Client: What chemical problem does this site on the bacterial DUF2325 domain-containing protein pose?

Consultant: It combines a strand offering backbone hydrogen bonds, nonpolar side chains, and a helix bearing arginine and lysine. A binder has to cover the greasy parts while leaving polar groups with partners or access to water. Every structure and binding effect discussed here is a computed prediction, not a measurement.

Client: The target sequence is: MCATLIGGMDRLKRDYINTARNSGVDLKVFTGKENRIADKVGNSKLVIVFTNKVSHAARREVMSYAKANDIPVQMLHSCGVSTLRQALDGFNA

The starting 68-residue minibinder, our first parent sequence, is: MTYKEFKDFAYEFFEEYAKRGKNYIIYPNKKKIRSPSPGNYEKESNYKGKRKIKFFFEGILEYTIIIN

Structure prediction before any mutation:
Amino acid sequence: MCATLIGGMDRLKRDYINTARNSGVDLKVFTGKENRIADKVGNSKLVIVFTNKVSHAARREVMSYAKANDIPVQMLHSCGVSTLRQALDGFNA
Amino acid sequence: MTYKEFKDFAYEFFEEYAKRGKNYIIYPNKKKIRSPSPGNYEKESNYKGKRKIKFFFEGILEYTIIIN
Repeated sequence: MCATLIGGMDRLKRDYINTARNSGVDLKVFTGKENRIADKVGNSKLVIVFTNKVSHAARREVMSYAKANDIPVQMLHSCGVSTLRQALDGFNA
Repeated sequence: MTYKEFKDFAYEFFEEYAKRGKNYIIYPNKKKIRSPSPGNYEKESNYKGKRKIKFFFEGILEYTIIIN
């Protein structure tokens, strides 16, 4: 399945993608100050937001897109790779 | 209240849980059962030991949040 991650630590981007792949998830990661994040979510079945590392505007944009497309949004307080793995395992299982 | 104001209220509610360091998942509306009670309100219940909160706008379910 396909998912989008918003926020987190830029230096962990590859680790986020690899741990998601191990859980059967093709993850798109946007850790920076990207514009028009909603356009980049695409056909993702889940959006994941690291709440301690996300702009207010980005979160609102993502929430609006997710609402329009019936996509669940997982809000995570910490941005570690294990936190992401646990959330993905919980969502798929 | 307008739909925009309702969304702003719900987002502020979500923000509060983020400030508390909580993990949660938000399910947007999937055209479910309309409540017989008109108006804008929240209903809380238990889902597998977690708090489940439903947000209704003019009797229509708009968001369901499950908080760890």

What happens on changing its aspartate 8 to valine, glutamate 15 to leucine and proline 28 to valine?

Consultant: The modelled interaction gets far weaker, with no reliable placement of the binder. In the parent sequence, Asp8 and Glu15 on the first helix form salt bridges with target Arg60 and Arg59, while Pro28 on the first strand rests against target Ala66, Lys67 and Ile71. Nonpolar replacements cannot pair with arginine's charge, a plausible cost, although the proline change may contribute too.

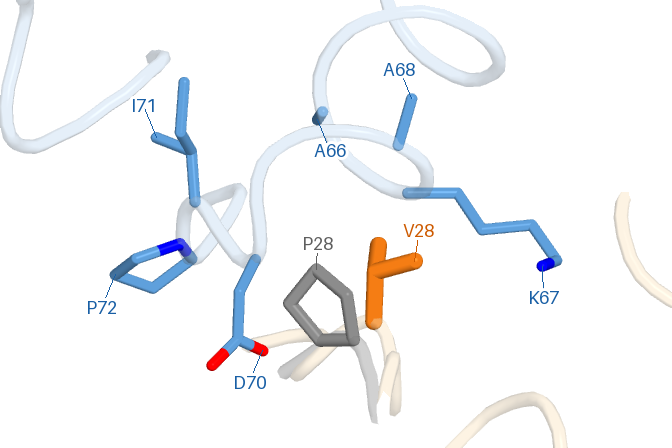
Binder proline 28 to valine near target Ala66, Lys67 and Ile71, with the old side chain gray, the new one orange and target residues blue. These views use one predicted model apiece and draw its polar contacts as dashes; only those that persist from model to model count as bonds in the text.

Client: What about tyrosine 3 to tryptophan with proline 28 to tyrosine?

Consultant: That scores below the parent sequence. On the helix, Trp3 leans on target Lys67, which Tyr3 only grazes, and Tyr28 adds target Val73 to proline's partners. However, binder Ile26 loses its packing against target Met63, so the bigger rings may disturb the neighboring fit.

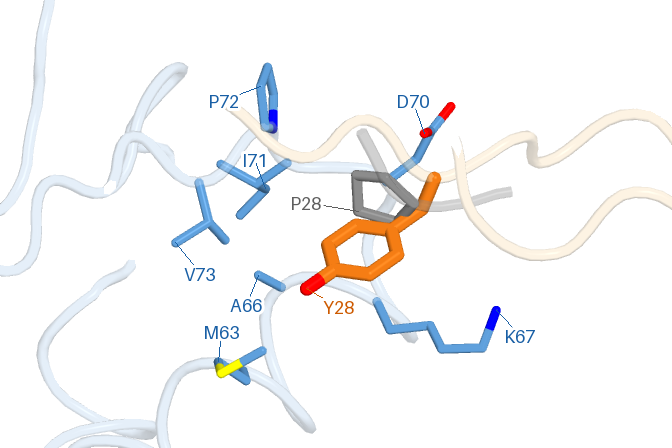
Binder proline 28 to tyrosine beside target Ala66, Lys67, Ile71 and Val73.

Client: And lysine 22 to methionine with isoleucine 26 to tyrosine?

Consultant: The pair comes out far behind in the prediction, without a dependable pose. Loop residue Lys22 only brushes the target, but Ile26 lies against target Met63 and Met75 and pairs its backbone with Val73. A bulky, hydroxyl-tipped ring may not fit there, though this trial cannot separate the replacements.

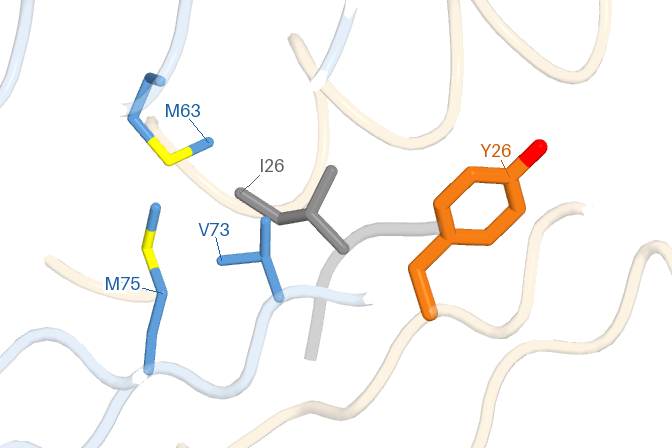
Binder isoleucine 26 to tyrosine among target Met63, Val73 and Met75.

Client: How do tyrosine 11 to phenylalanine and asparagine 23 to serine fare?

Consultant: The modelled interaction gets weaker. The helix ring at 11 keeps target Met63 but trades Arg60 for Lys67. In the loop, Ser23 retains the hydrogen bond to target His77's backbone but loses asparagine's contact with Leu76, perhaps being too short. Other contacts with target Thr51, Pro72 and Gln74 also disappear.

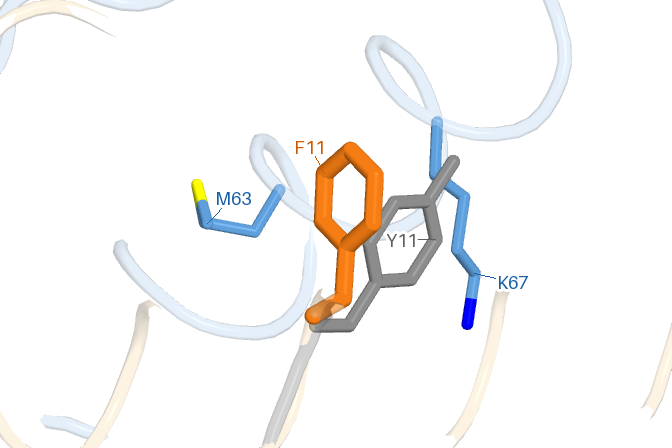
Binder tyrosine 11 to phenylalanine near target Met63 and Lys67, with the old binder overlaid on the new pose.

Client: Suppose the replacements are phenylalanine 14 to tyrosine, glycine 21 to asparagine and glutamate 62 to isoleucine.

Consultant: That variant scores far below the parent sequence, and its placement is uncertain. It adds a hydroxyl to a helix ring touching target Met63, replaces a flexible loop glycine, and removes the fourth strand's salt bridge to target Lys67. Any of these could be responsible.

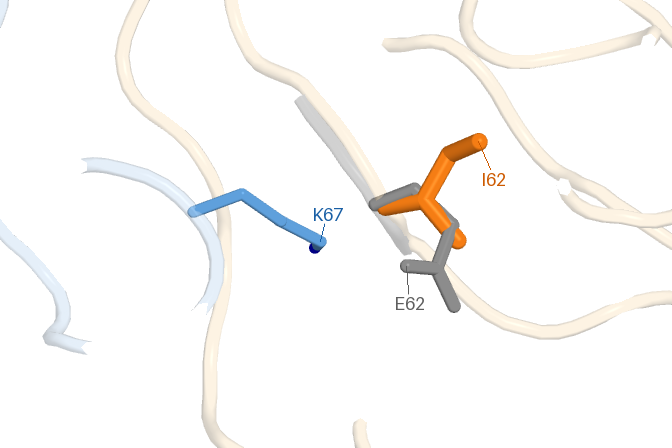
Binder glutamate 62 to isoleucine near target Lys67, with the variant overlaid on the earlier pose.

Client: What of asparagine 23 to lysine, glutamate 62 to arginine and tyrosine 63 to tryptophan?

Consultant: Together they come out far behind in the prediction, leaving no trustworthy complex. In the parent sequence, Glu62 and Tyr63 both meet target Lys67, so arginine might bring repulsion. Lys23 also replaces the amide lying by target Leu76 and His77.

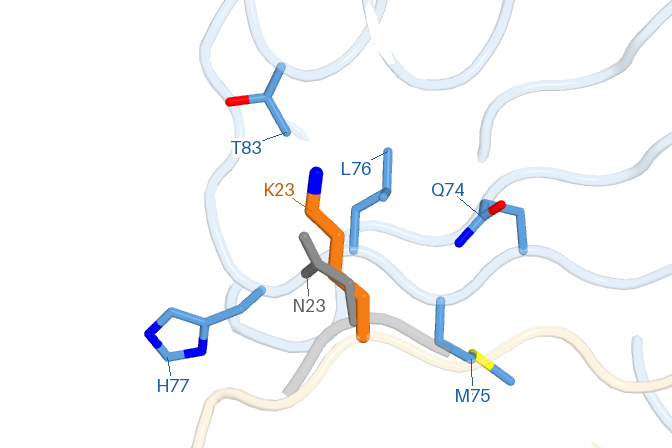
Binder asparagine 23 to lysine near target Leu76 and His77, with the variant overlaid on the earlier pose.

Client: And glycine 21 to histidine, isoleucine 26 to methionine and tyrosine 63 to glutamate?

Consultant: The modelled interaction gets much weaker, and no convincing pose emerges. Histidine adds bulk near target His77, methionine replaces a compact branched side chain beside target Met63 and Met75, and glutamate removes the ring against target Lys67. Lost shape matching is a possible explanation.

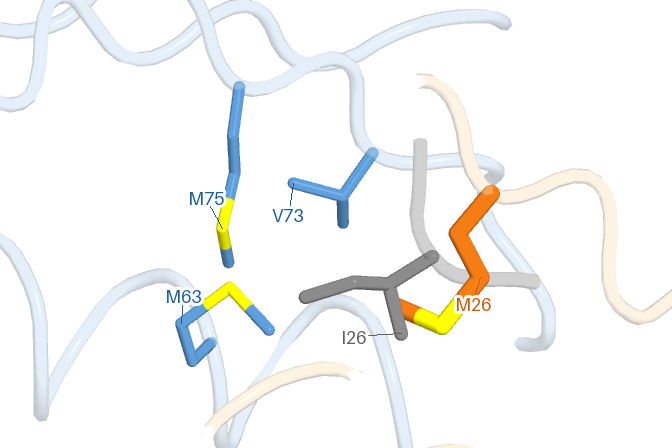
Binder isoleucine 26 to methionine beside target Met63, Val73 and Met75.

Client: How about aspartate 8 to glutamine, glutamate 15 to glutamine and lysine 30 to histidine?

Consultant: This scores far below the parent sequence, with no settled binding arrangement. Glutamine can hydrogen-bond but cannot form salt bridges with target Arg59 and Arg60. As in the first trial, losing the acids may be costly, but loop residue Lys30, which touches target Asp70, changes too.

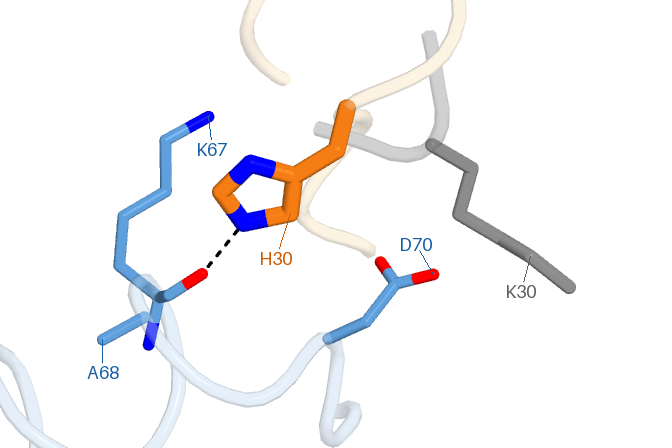
Binder lysine 30 to histidine near target Lys67, Ala68 and Asp70.

Client: What does tyrosine 24 to phenylalanine do?

Consultant: The modelled interaction gets far stronger, and this becomes the parent sequence. Either residue, on the first strand, packs against target Met75 and uses its backbone to hydrogen-bond with Gln74 and Met75. What changes is the pose. Binder Lys7 gains a hydrogen bond to target Lys67's backbone and a salt bridge with Asp70, while binder Asp8 switches from target Arg60 to Lys67. Packing against target Arg60 and Thr51 is lost. Since only a hydroxyl is removed, I infer that the nonpolar ring lets the binder settle more favorably.

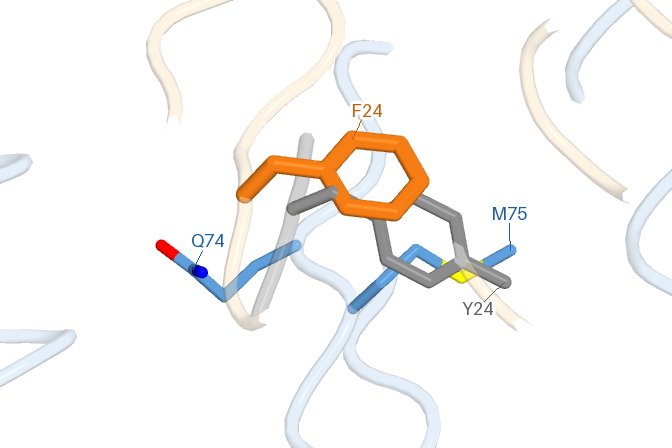
Binder tyrosine 24 to phenylalanine beside target Gln74 and Met75.

Client: What follows from glycine 21 to glutamine and tyrosine 63 to lysine?

Consultant: They come out far behind the new parent sequence in the prediction, with no reliable pose. Gly21 and Tyr63 only skim target His77 and Asp70, respectively, so contacts explain little. The binder's own fold may depend on glycine's flexibility or tyrosine's ring.

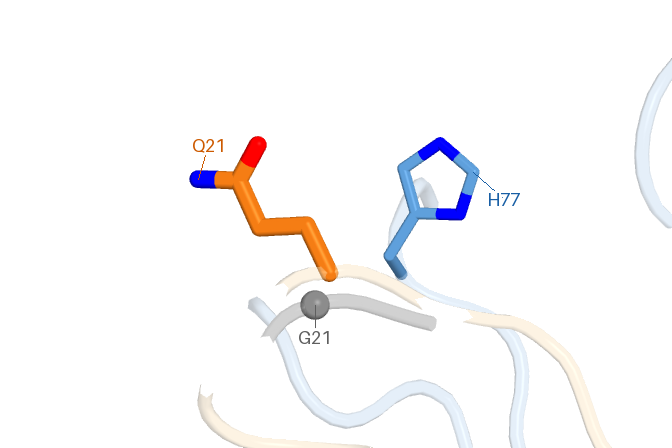
Binder glycine 21 to glutamine near target His77.

Client: And glutamate 15 to aspartate, phenylalanine 24 to tyrosine and lysine 30 to arginine?

Consultant: The modelled interaction gets far weaker. Asp15 keeps the salt bridge to target Arg59, and Arg30 gains hydrogen bonds and a salt bridge around target Ala68 and Asp70. Tyr24 keeps its local contacts, but the pose shifts: binder Asp8 returns to target Arg60, and binder Lys7 loses its links. This mirrors the earlier shift, making the restored hydroxyl the likeliest cause.

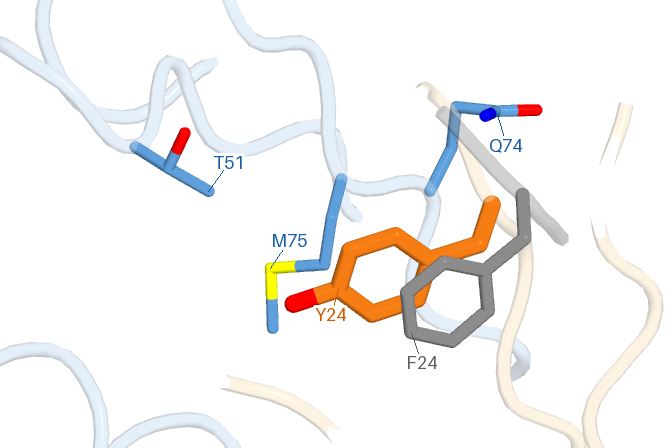
Binder phenylalanine 24 to tyrosine near target Thr51, Gln74 and Met75.

Client: What does isoleucine 25 to lysine do?

Consultant: It scores far below the parent sequence. On the first strand, Ile25 lies against target Gln74 and Phe91. Lysine keeps only Gln74, and binder Phe24 loses its backbone hydrogen bond to that residue. A branched hydrocarbon probably suits both the aromatic surface and the strand geometry better than a flexible, charged chain.

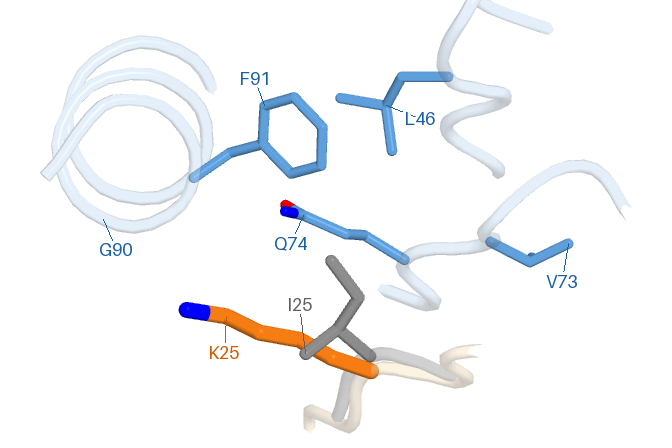
Binder isoleucine 25 to lysine near target Leu46, Gln74 and Phe91.

Client: How about phenylalanine 13 to tyrosine, asparagine 29 to isoleucine and glutamate 62 to glutamine?

Consultant: They come out ahead in the prediction, and all are carried forward. These helix, loop and strand positions have no persistent target contact before or after; Glu62 has already lost its original salt bridge in this parent sequence. Binder Lys7 gains packing against target Lys67, suggesting an indirect effect that cannot be assigned to one replacement.

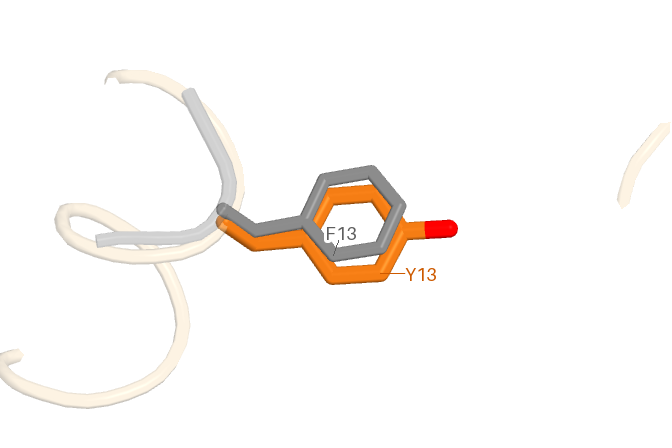
Binder phenylalanine 13 to tyrosine, with no target residue close enough to draw.

Client: And lysine 52 to arginine with isoleucine 65 to methionine?

Consultant: This scores above the parent sequence and takes its place. The positions, on the third and fourth strands, make no lasting target contact in either version, and binder Ile26 loses packing against target Val73. The contacts do not explain the gain.

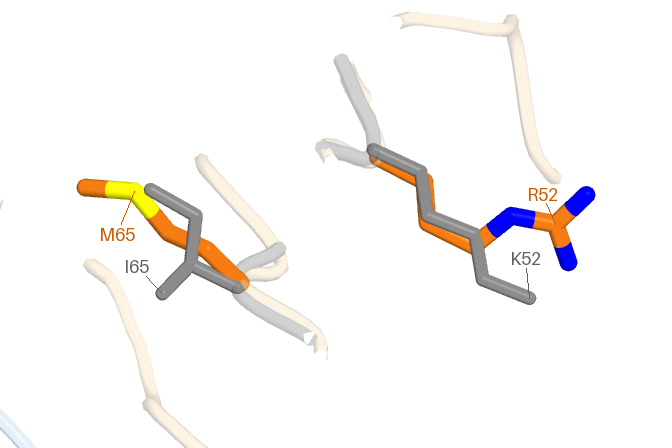
Binder lysine 52 to arginine and isoleucine 65 to methionine, with no target residue near enough to show.

Client: What about aspartate 8 to glycine, glycine 21 to asparagine and asparagine 23 to aspartate?

Consultant: The modelled interaction gets weaker. Asn21 and Asp23 both pack against target His77, and Asp23 adds a hydrogen bond to it while keeping asparagine's contacts. However, Gly8 loses the salt bridge to target Lys67, and glycine tends to destabilize helices. Those costs may outweigh the added loop contacts.

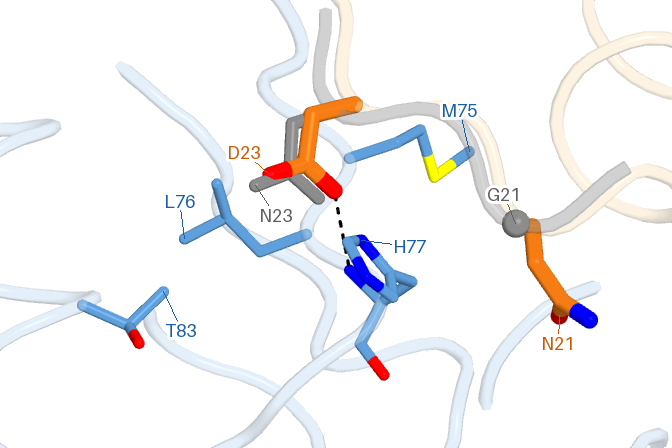
Binder asparagine 23 to aspartate and glycine 21 to asparagine near target Leu76 and His77.

Client: What does asparagine 23 to valine do?

Consultant: It comes out far behind in the prediction. Valine still touches target Leu76, but its side chain cannot hydrogen-bond to His77's backbone. That bond probably matters, and new packing between binder Ala18 and target Met75 does not compensate.

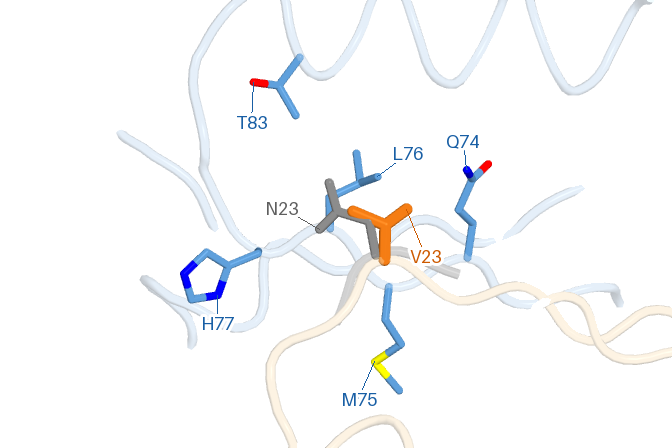
Binder asparagine 23 to valine beside target Met75, Leu76 and His77.

Client: Which design is best overall?

Consultant: The one carrying Tyr13, Phe24, Ile29, Arg52, Gln62 and Met65, which scores far above the start and has a confidently predicted interface. Its sequence is: MTYKEFKDFAYEYFEEYAKRGKNFIIYPIKKKIRSPSPGNYEKESNYKGKRRIKFFFEGILQYTMIIN

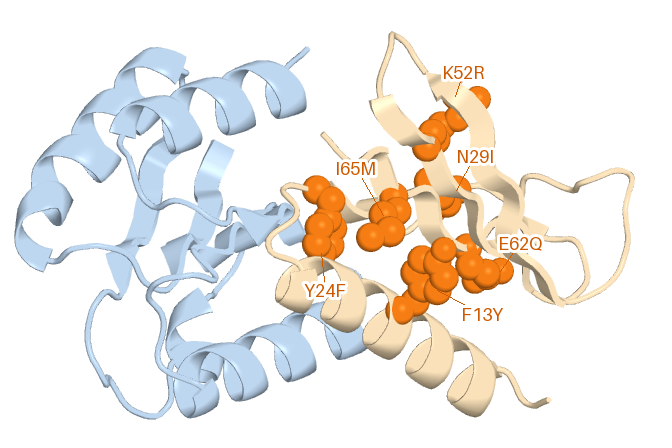
The final complex, with the target pale blue, the binder pale orange and side chains that differ from the start as orange spheres.

Client: So what does this target want from a binder?

Consultant: The predictions favor a strand whose residues 24 and 26 pair, backbone to backbone, with target Met75 and Val73. Single replacements give the clearest preferences: phenylalanine over tyrosine at 24, nonpolar isoleucine at 25 against target Phe91, and a hydrogen-bonding asparagine at 23 for target His77's backbone. Binder Tyr27 and Pro28 extend the packing around target Pro72.

On the helix, the favored design sets aromatic Tyr11 against target Met63 and Lys67, and matches charges: binder Lys7, Asp8 and Glu15 meet target Asp70, Lys67 and Arg59, respectively.

The predictions argue against a ring hydroxyl at 24, lysine at 25 and valine at 23. Less certainly, because those replacements come in groups, they disfavor neutralizing the helix acids at 8 and 15 or replacing binder Gly21, Ile26, Pro28 or Tyr63. Extra contacts alone do not ensure a stronger modelled interaction, so judge each replacement by what happens across the whole interface.